# Designing a minibinder against programmed cell death protein 5

Methionine, with its flexible, sulfur-containing side chain, recurs along the helices of the target, programmed cell death protein 5. The binder is a 72-residue helical miniprotein. Every structure and binding effect here is a computed estimate, presumably reasonable but never measured.

Target sequence: MSNDAALDELRRQRMSQLQGGQQQQQQRQQMEEMTNSMLGQILDQSARARLNNVALVNPQKAKQTEAMLMQMARSGKIQSKLNESSLGDILNQIASTQKKTTVKFERRRVMDSDDSESD

Starting binder: NRDELEENDRLLRKFEAMEQSLQQSVAERRRQGGVSEEELREDAELLEKLQLFVDFFYQLRKRLLRKAAASS

Co-folded model of the target and the binder:
Amino acid sequence: MSNDAALDELRRQRMSQLQGGQQQQQQRQQMEEMTNSMLGQILDQSARARLNNVALVNPQKAKQTEAMLMQMARSGKIQSKLNESSLGDILNQIASTQKKTTVKFERRRVMDSDDSESD
Amino acid sequence: NRDELEENDRLLRKFEAMEQSLQQSVAERRRQGGVSEEELREDAELLEKLQLFVDFFYQLRKRLLRKAAASS
Repeated sequence: MSNDAALDELRRQRMSQLQGGQQQQQQRQQMEEMTNSMLGQILDQSARARLNNVALVNPQKAKQTEAMLMQMARSGKIQSKLNESSLGDILNQIASTQKKTTVKFERRRVMDSDDSESD
Repeated sequence: NRDELEENDRLLRKFEAMEQSLQQSVAERRRQGGVSEEELREDAELLEKLQLFVDFFYQLRKRLLRKAAASS
């Protein structure tokens, strides 16, 4: 008698579960679209292509570069589209920071000033 | 110019709708309860990032309008 009602209830439960997962994935995709739209407004075509290649090889570096570009854009430092050369300088600056961090993993120099104050 | 302004306005409307949708989703998850501290932090970070994108396109819109005004 209530087979149709039980089936409708089960289907509703599954739709609710699928909606939750799809919503998160949809939000992720939309964030990527927004990032791409912003990059298209601040990078020229050649710079955009270079950043895309970086994202394939080193996604973490690409994300760091995107964050820096967004911060620069908000500060008003980007008044015209950046070319490939300007992007290259930013990528090198980020690489130098990573290299600097790697070279500076001599933790003793950094730890000496804060070693005894942790509580 | 006008094409850039139209595209900017389209993107801005899209992103504002996404911000509103995310706010509603966050509010619903809070209402249901059982949301972990990490999930709350992730929601806040996502909302903040959306607001930064909206702000970016507002700033770009202002620049495009000044450019159009200077041309006329």

Each trial makes substitutions in the reference, the best binder so far. Initially this is the starting binder, which the model cannot confidently place on the target.

## The binder's second helix

Trial 1. What do L46I, F57M and L60E do to binding?

Result: They are predicted to be harmful. Two nonpolar side chains change shape and a leucine becomes acidic, but neither binder docks convincingly, so contacts offer no explanation.

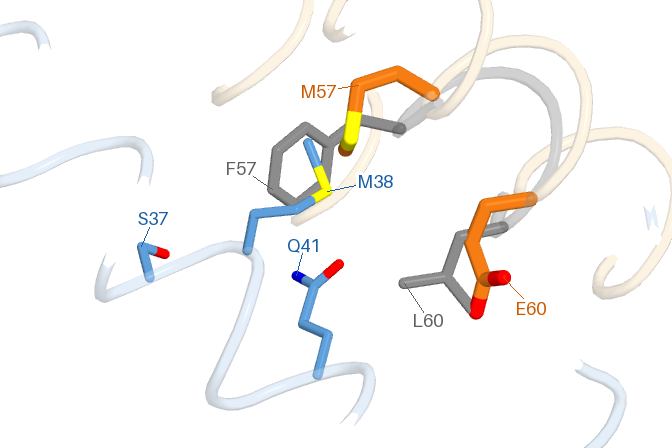
F57M and L60E near target S37, M38 and Q41, with old side chains gray, new ones orange and target residues blue. In every panel, a dashed line is a polar contact in that particular model; some don't hold up in repeat predictions, and the text doesn't count them.

Trial 2. How does the binder fare with L46F, K49L and F57M?

Result: Predicted affinity is about unchanged. Adding a ring and removing a charge makes this helix more hydrophobic, yet its placement stays uncertain. The starting binder remains the reference.

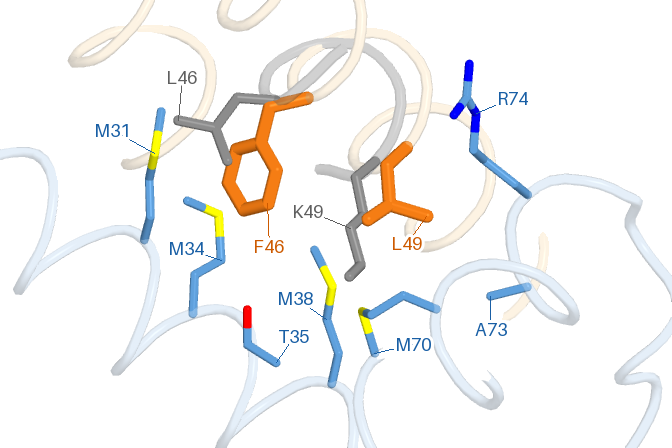
K49L and L46F near target M31, T35 and M70, with the old binder laid onto the new pose.

Trial 3. What follows from L52A, F56W and F57N?

Result: The set is computed to be neutral and is not kept. Shrinking one side chain, enlarging another and making a third polar still yields no reliable complex.

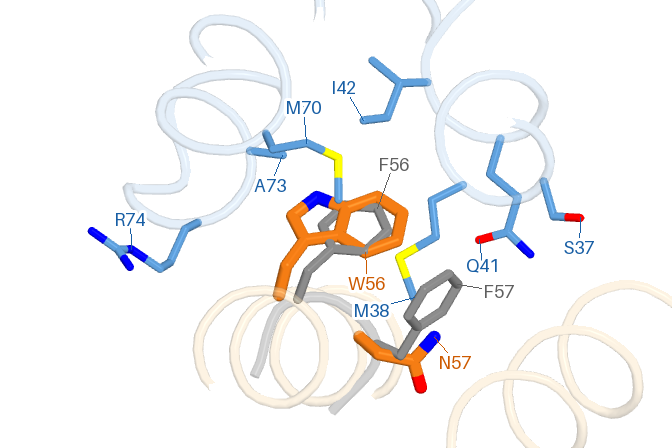
F56W and F57N near target S37, M38 and I42.

## The core between the helices

Trial 4. What happens with M18L in helix 1 and F53L in helix 2?

Result: The binder is predicted to bind far more tightly and becomes the reference. A credible complex appears, with binder L18 against target Q27, Q30 and M31, and binder L53 against target M34, M38 and M70. Compact leucines may nestle among these methionines more easily, though neither substitution is tested alone.

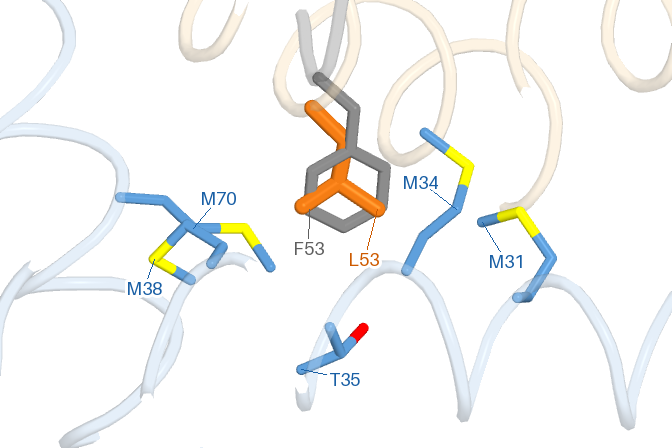
F53L among target M34, M38 and M70.

Trial 5. What is the effect of L50I, F56W and R63Y, all in helix 2?

Result: Predicted affinity falls. Binder I50 still meets target M31 and M34, and W56 keeps the phenylalanine's partners, target M38, Q41, I42 and A73. Y63 rests on target Q79, whereas arginine grazed I78 and Q79. Such similar contacts leave the decline unexplained.

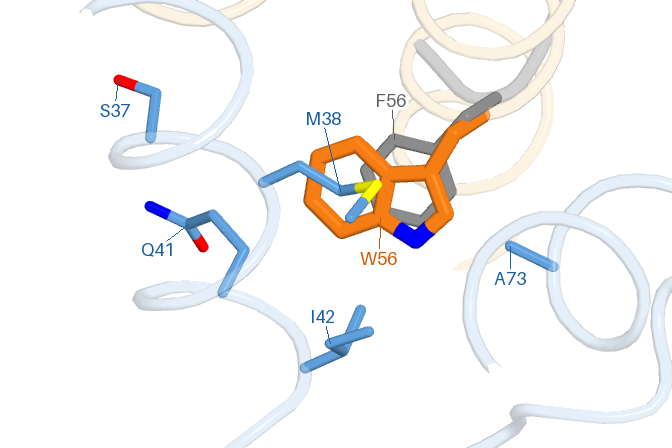
F56W beside target M38, Q41, I42 and A73.

Trial 6. How do L53M and F56K affect binding?

Result: They are computed to be highly unfavorable, and the docking becomes uncertain. Binder L53 sat among target methionines and F56 covered target M38 and I42. Placing a charge on this greasy surface is a plausible cost, although the methionine may contribute.

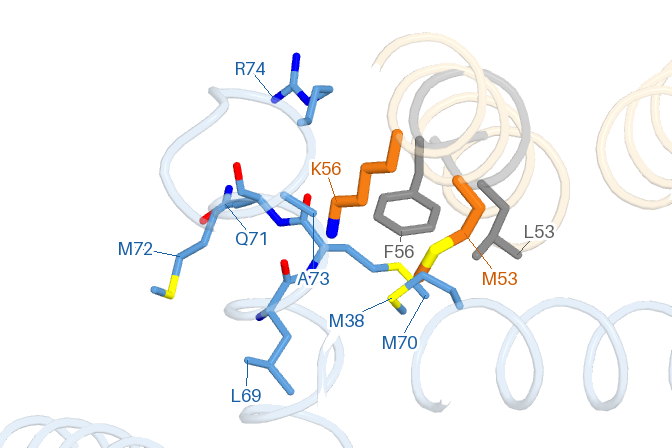
L53M and F56K near target M38, M70 and A73, with the variant laid onto the earlier pose.

Trial 7. What comes of L18V, L50Y and F57V?

Result: Much weaker binding is predicted, with no trustworthy placement. Binder L18 and L50 shared target M31, while F57 lay against target S37 and M38. The shorter valines may fail to reach, and tyrosine may crowd its neighbors.

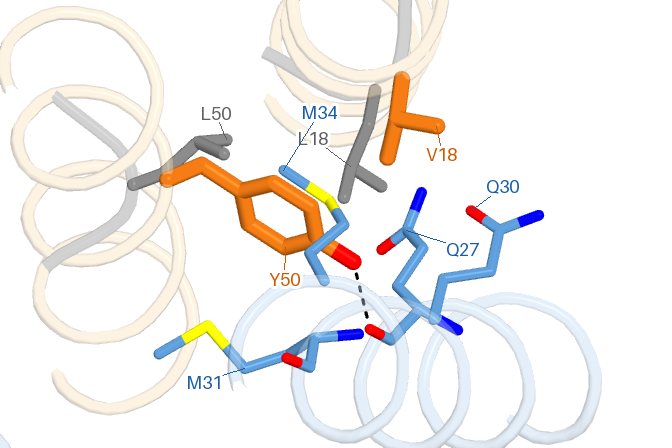
L50Y and L18V near target Q27, M31 and M34.

## The flanks of the methionine patch

Trial 8. What do F15Y in helix 1 and F56V and L60S in helix 2 change?

Result: The combination is predicted to be harmful. Binder Y15 keeps target M34 and adds a hydrogen bond to S37. However, V56 holds only target M38 and A73, losing Q41 and I42, and S60 merely brushes the target Q41 that leucine covered. Binder K14 also loses its salt bridge to target E33. Reduced packing probably outweighs the new bond and scattered gains elsewhere.

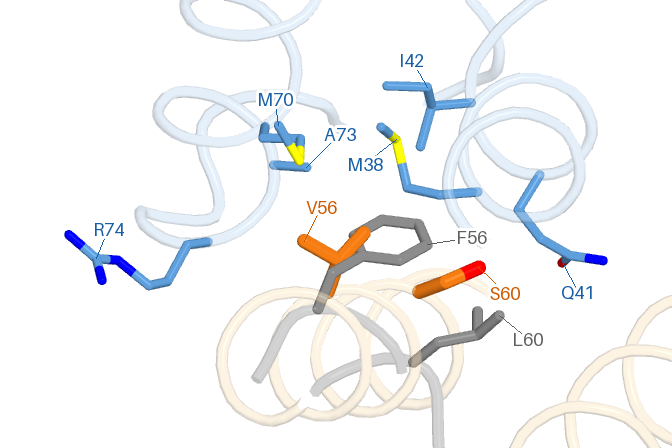
F56V and L60S near target M38, Q41 and I42.

Trial 9. How does the pair L22G and L50Y perform?

Result: It is predicted to bind more weakly. Binder Y50 retains target M31 and M34, but glycine at 22 in helix 1 hardly reaches target Q27. Binder L18 and the hydrogen-bonding S21 also lose that glutamine, although L46 picks it up. Glycine, a poor helix former, may loosen this region.

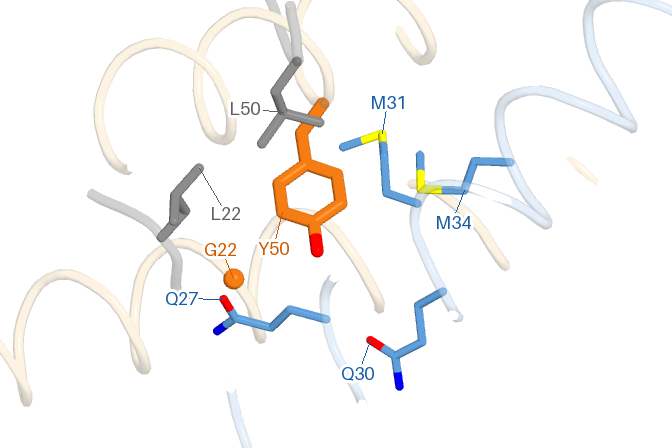
L50Y and L22G near target Q27, M31 and M34.

Trial 10. What is the outcome of F15L, L46M and L52M?

Result: Predicted affinity rises, and all three enter the reference. Binder L15 keeps target M34. In helix 2, M46 leans on target Q27 and R28, where leucine only skimmed R28 and M31, and residue 52 shifts from target R74 to M70 and Q71. Methionine's reach may help, even though binder K14 loses its salt bridge to target E33.

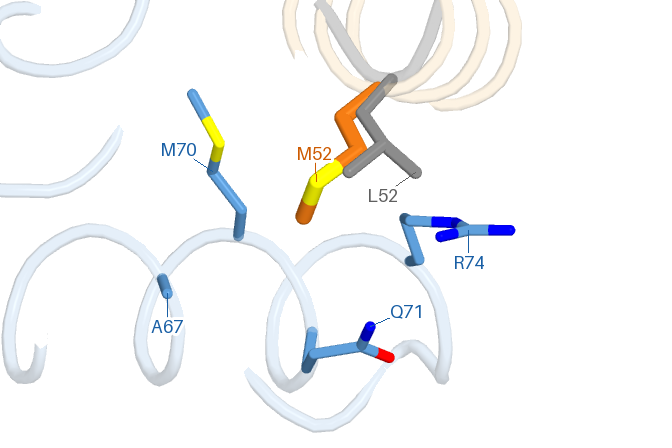
L52M beside target M70, Q71 and R74.

Trial 11. What do M46L, F56R and F57A do together?

Result: Predicted affinity falls steeply, and the model no longer settles on a complex. Binder M46 had touched target Q27 and R28, and both phenylalanines had covered target M38. Trading those rings for a charge and a methyl group probably strips away important hydrophobic contact.

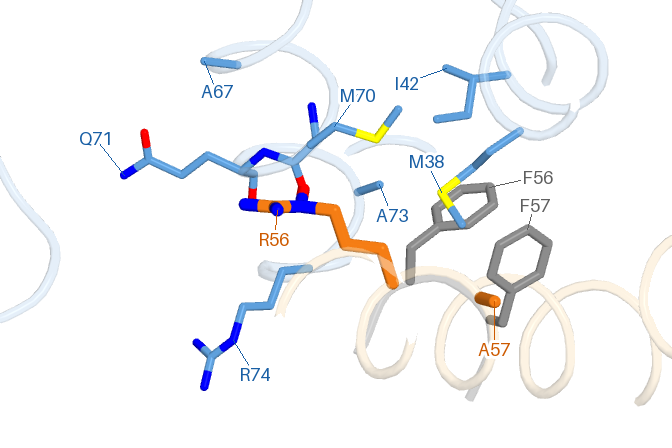
F56R and F57A near target M38, I42 and A73.

Trial 12. How do K49R and L50V, neighbors in helix 2, fare?

Result: They are predicted to be harmless but bring no gain, so the reference stands. Binder R49 keeps target M31 and M70 while losing lysine's contact and hydrogen bond with T35. V50 still touches target M31. Both positions apparently tolerate these conservative changes.

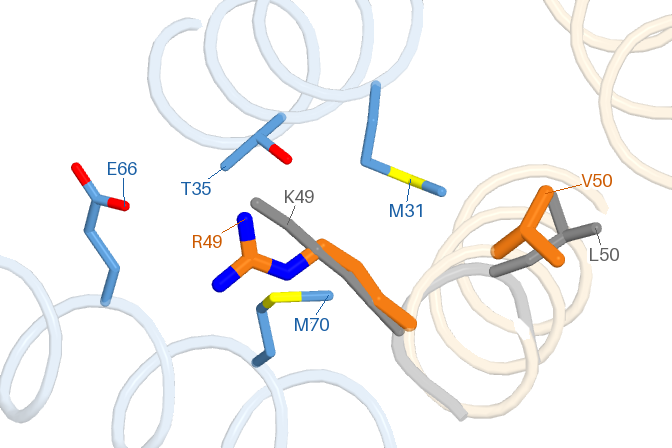
K49R and L50V near target M31, T35 and M70.

## The rim and the target loop

Trial 13. What results from L22I, Q59L and A69R?

Result: The trio is predicted to be helpful and is carried forward. Binder I22 sits against target Q27, which leucine only grazed. In helix 2, L59 lightly touches target A73, R74 and G76, where glutamine brushed only R74, and R69 makes no lasting contact. Binder R63 gains a hydrogen bond to the backbone of target loop residue G76. Either rim may account for the gain.

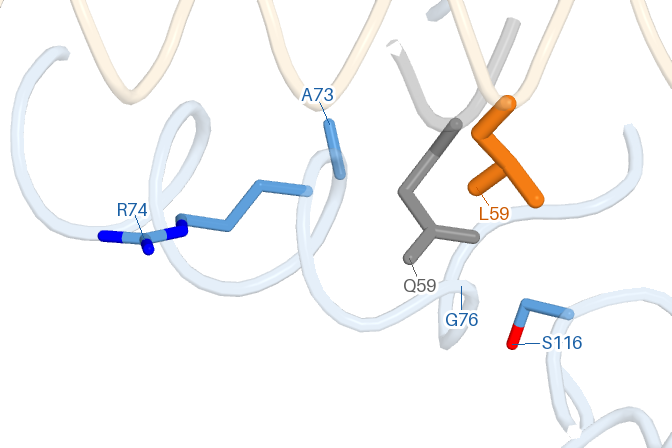
Q59L near target A73, R74 and G76.

Trial 14. What happens on introducing L15W, R63N and R66Y?

Result: The variant is predicted to bind far more weakly. Binder W15 touches target E33 as well as M34, but binder L11 loses M34. N63 gives up arginine's hydrogen bonds to the target G76 and I78 backbone and its contact with Q79. Residue 66 stays off the interface. The lost loop bonds and the tryptophan's bulk are both suspects.

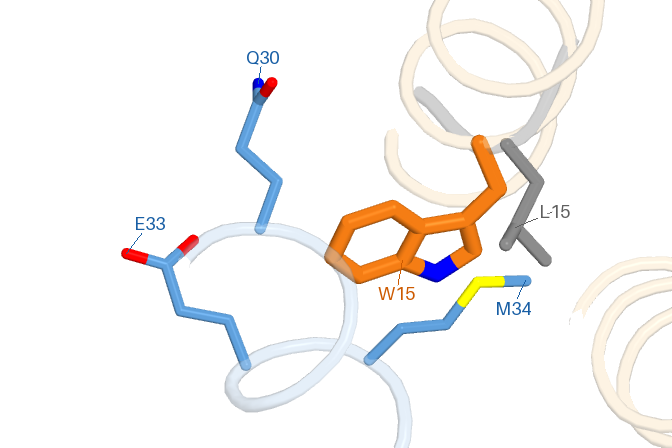
L15W near target Q30, E33 and M34.

Trial 15. How does binding respond to F56D, K62N and R63S?

Result: The change is computed to be strongly unfavorable. Binder D56 keeps target M38 and forms a salt bridge with R74, but abandons Q41, I42 and A73. S63 bonds only to the target I78 backbone, and residue 62 makes no steady contact either way. Binder K49 also loses its packing. A new charge pair seems poor compensation for the ring and the arginine.

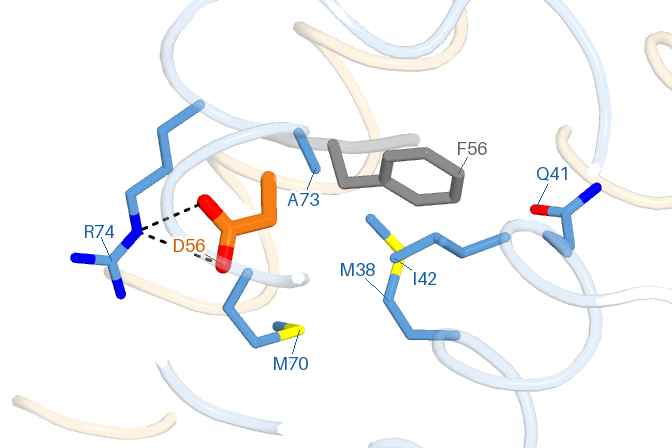
F56D near target M38, I42 and R74.

Trial 16. What do E42N, D55I and R63Y bring about?

Result: A large drop in affinity is predicted. In helix 2, binder I55 loses aspartate's salt bridge to target R74, and Y63 loses arginine's hold on the target loop. Residue 42 has no steady partner before or after. Removing both polar anchors probably releases this edge.

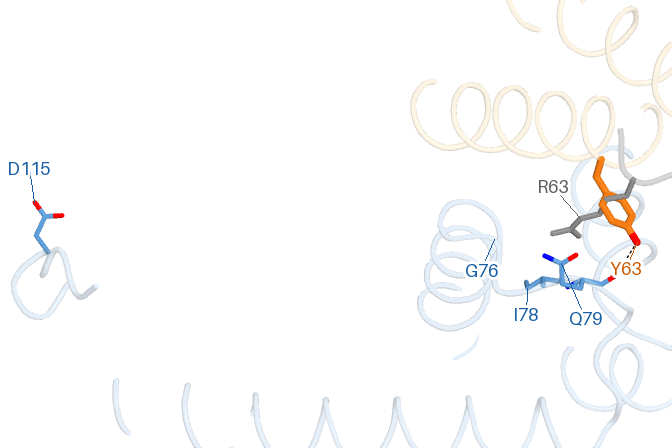
R63Y near target G76, I78 and Q79.

## The complete interface

The best design comes from trial 13. It carries F15L, M18L, L22I, L46M, L52M, F53L, Q59L and A69R, and is predicted to bind far more tightly than the starting binder, through a confidently modelled interface.

Final binder: NRDELEENDRLLRKLEALEQSIQQSVAERRRQGGVSEEELREDAEMLEKLQMLVDFFYLLRKRLLRKARASS

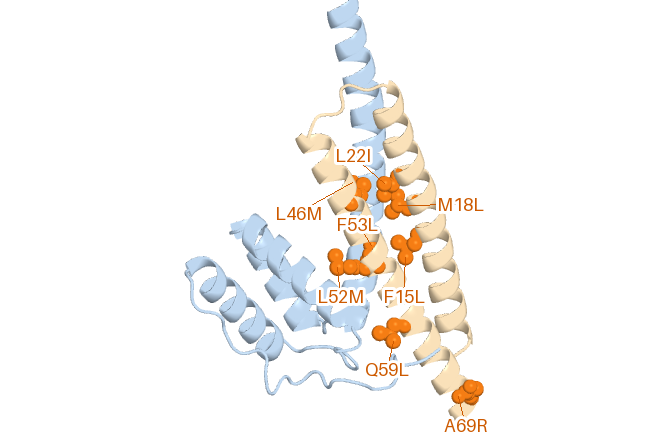
The final complex, with the target pale blue, the binder pale orange and side chains that differ from the start as orange spheres.

The predictions favor a hydrophobic face covering target M31, M34, M38 and M70. Binder leucines at 11, 15, 18 and 53 supply much of it, helped by M46, M52, a long basic side chain at 49 and leucine or valine at 50. Phenylalanines at 56 and 57 cover target M38 and its neighbors, with L60 against target Q41.

At the edges, the predictions favor binder I22 and hydrogen-bonding serines at 21 and 25 around target Q27, an acid at 55 facing target R74, and arginine at 63 reaching the target loop backbone. They disfavor sets that put a charge at 56, shrink 18, 22, 56, 57 or 60, add bulk at 15 or 50, or replace D55 or R63. Because substitutions always come in groups, these single-position preferences remain inferences.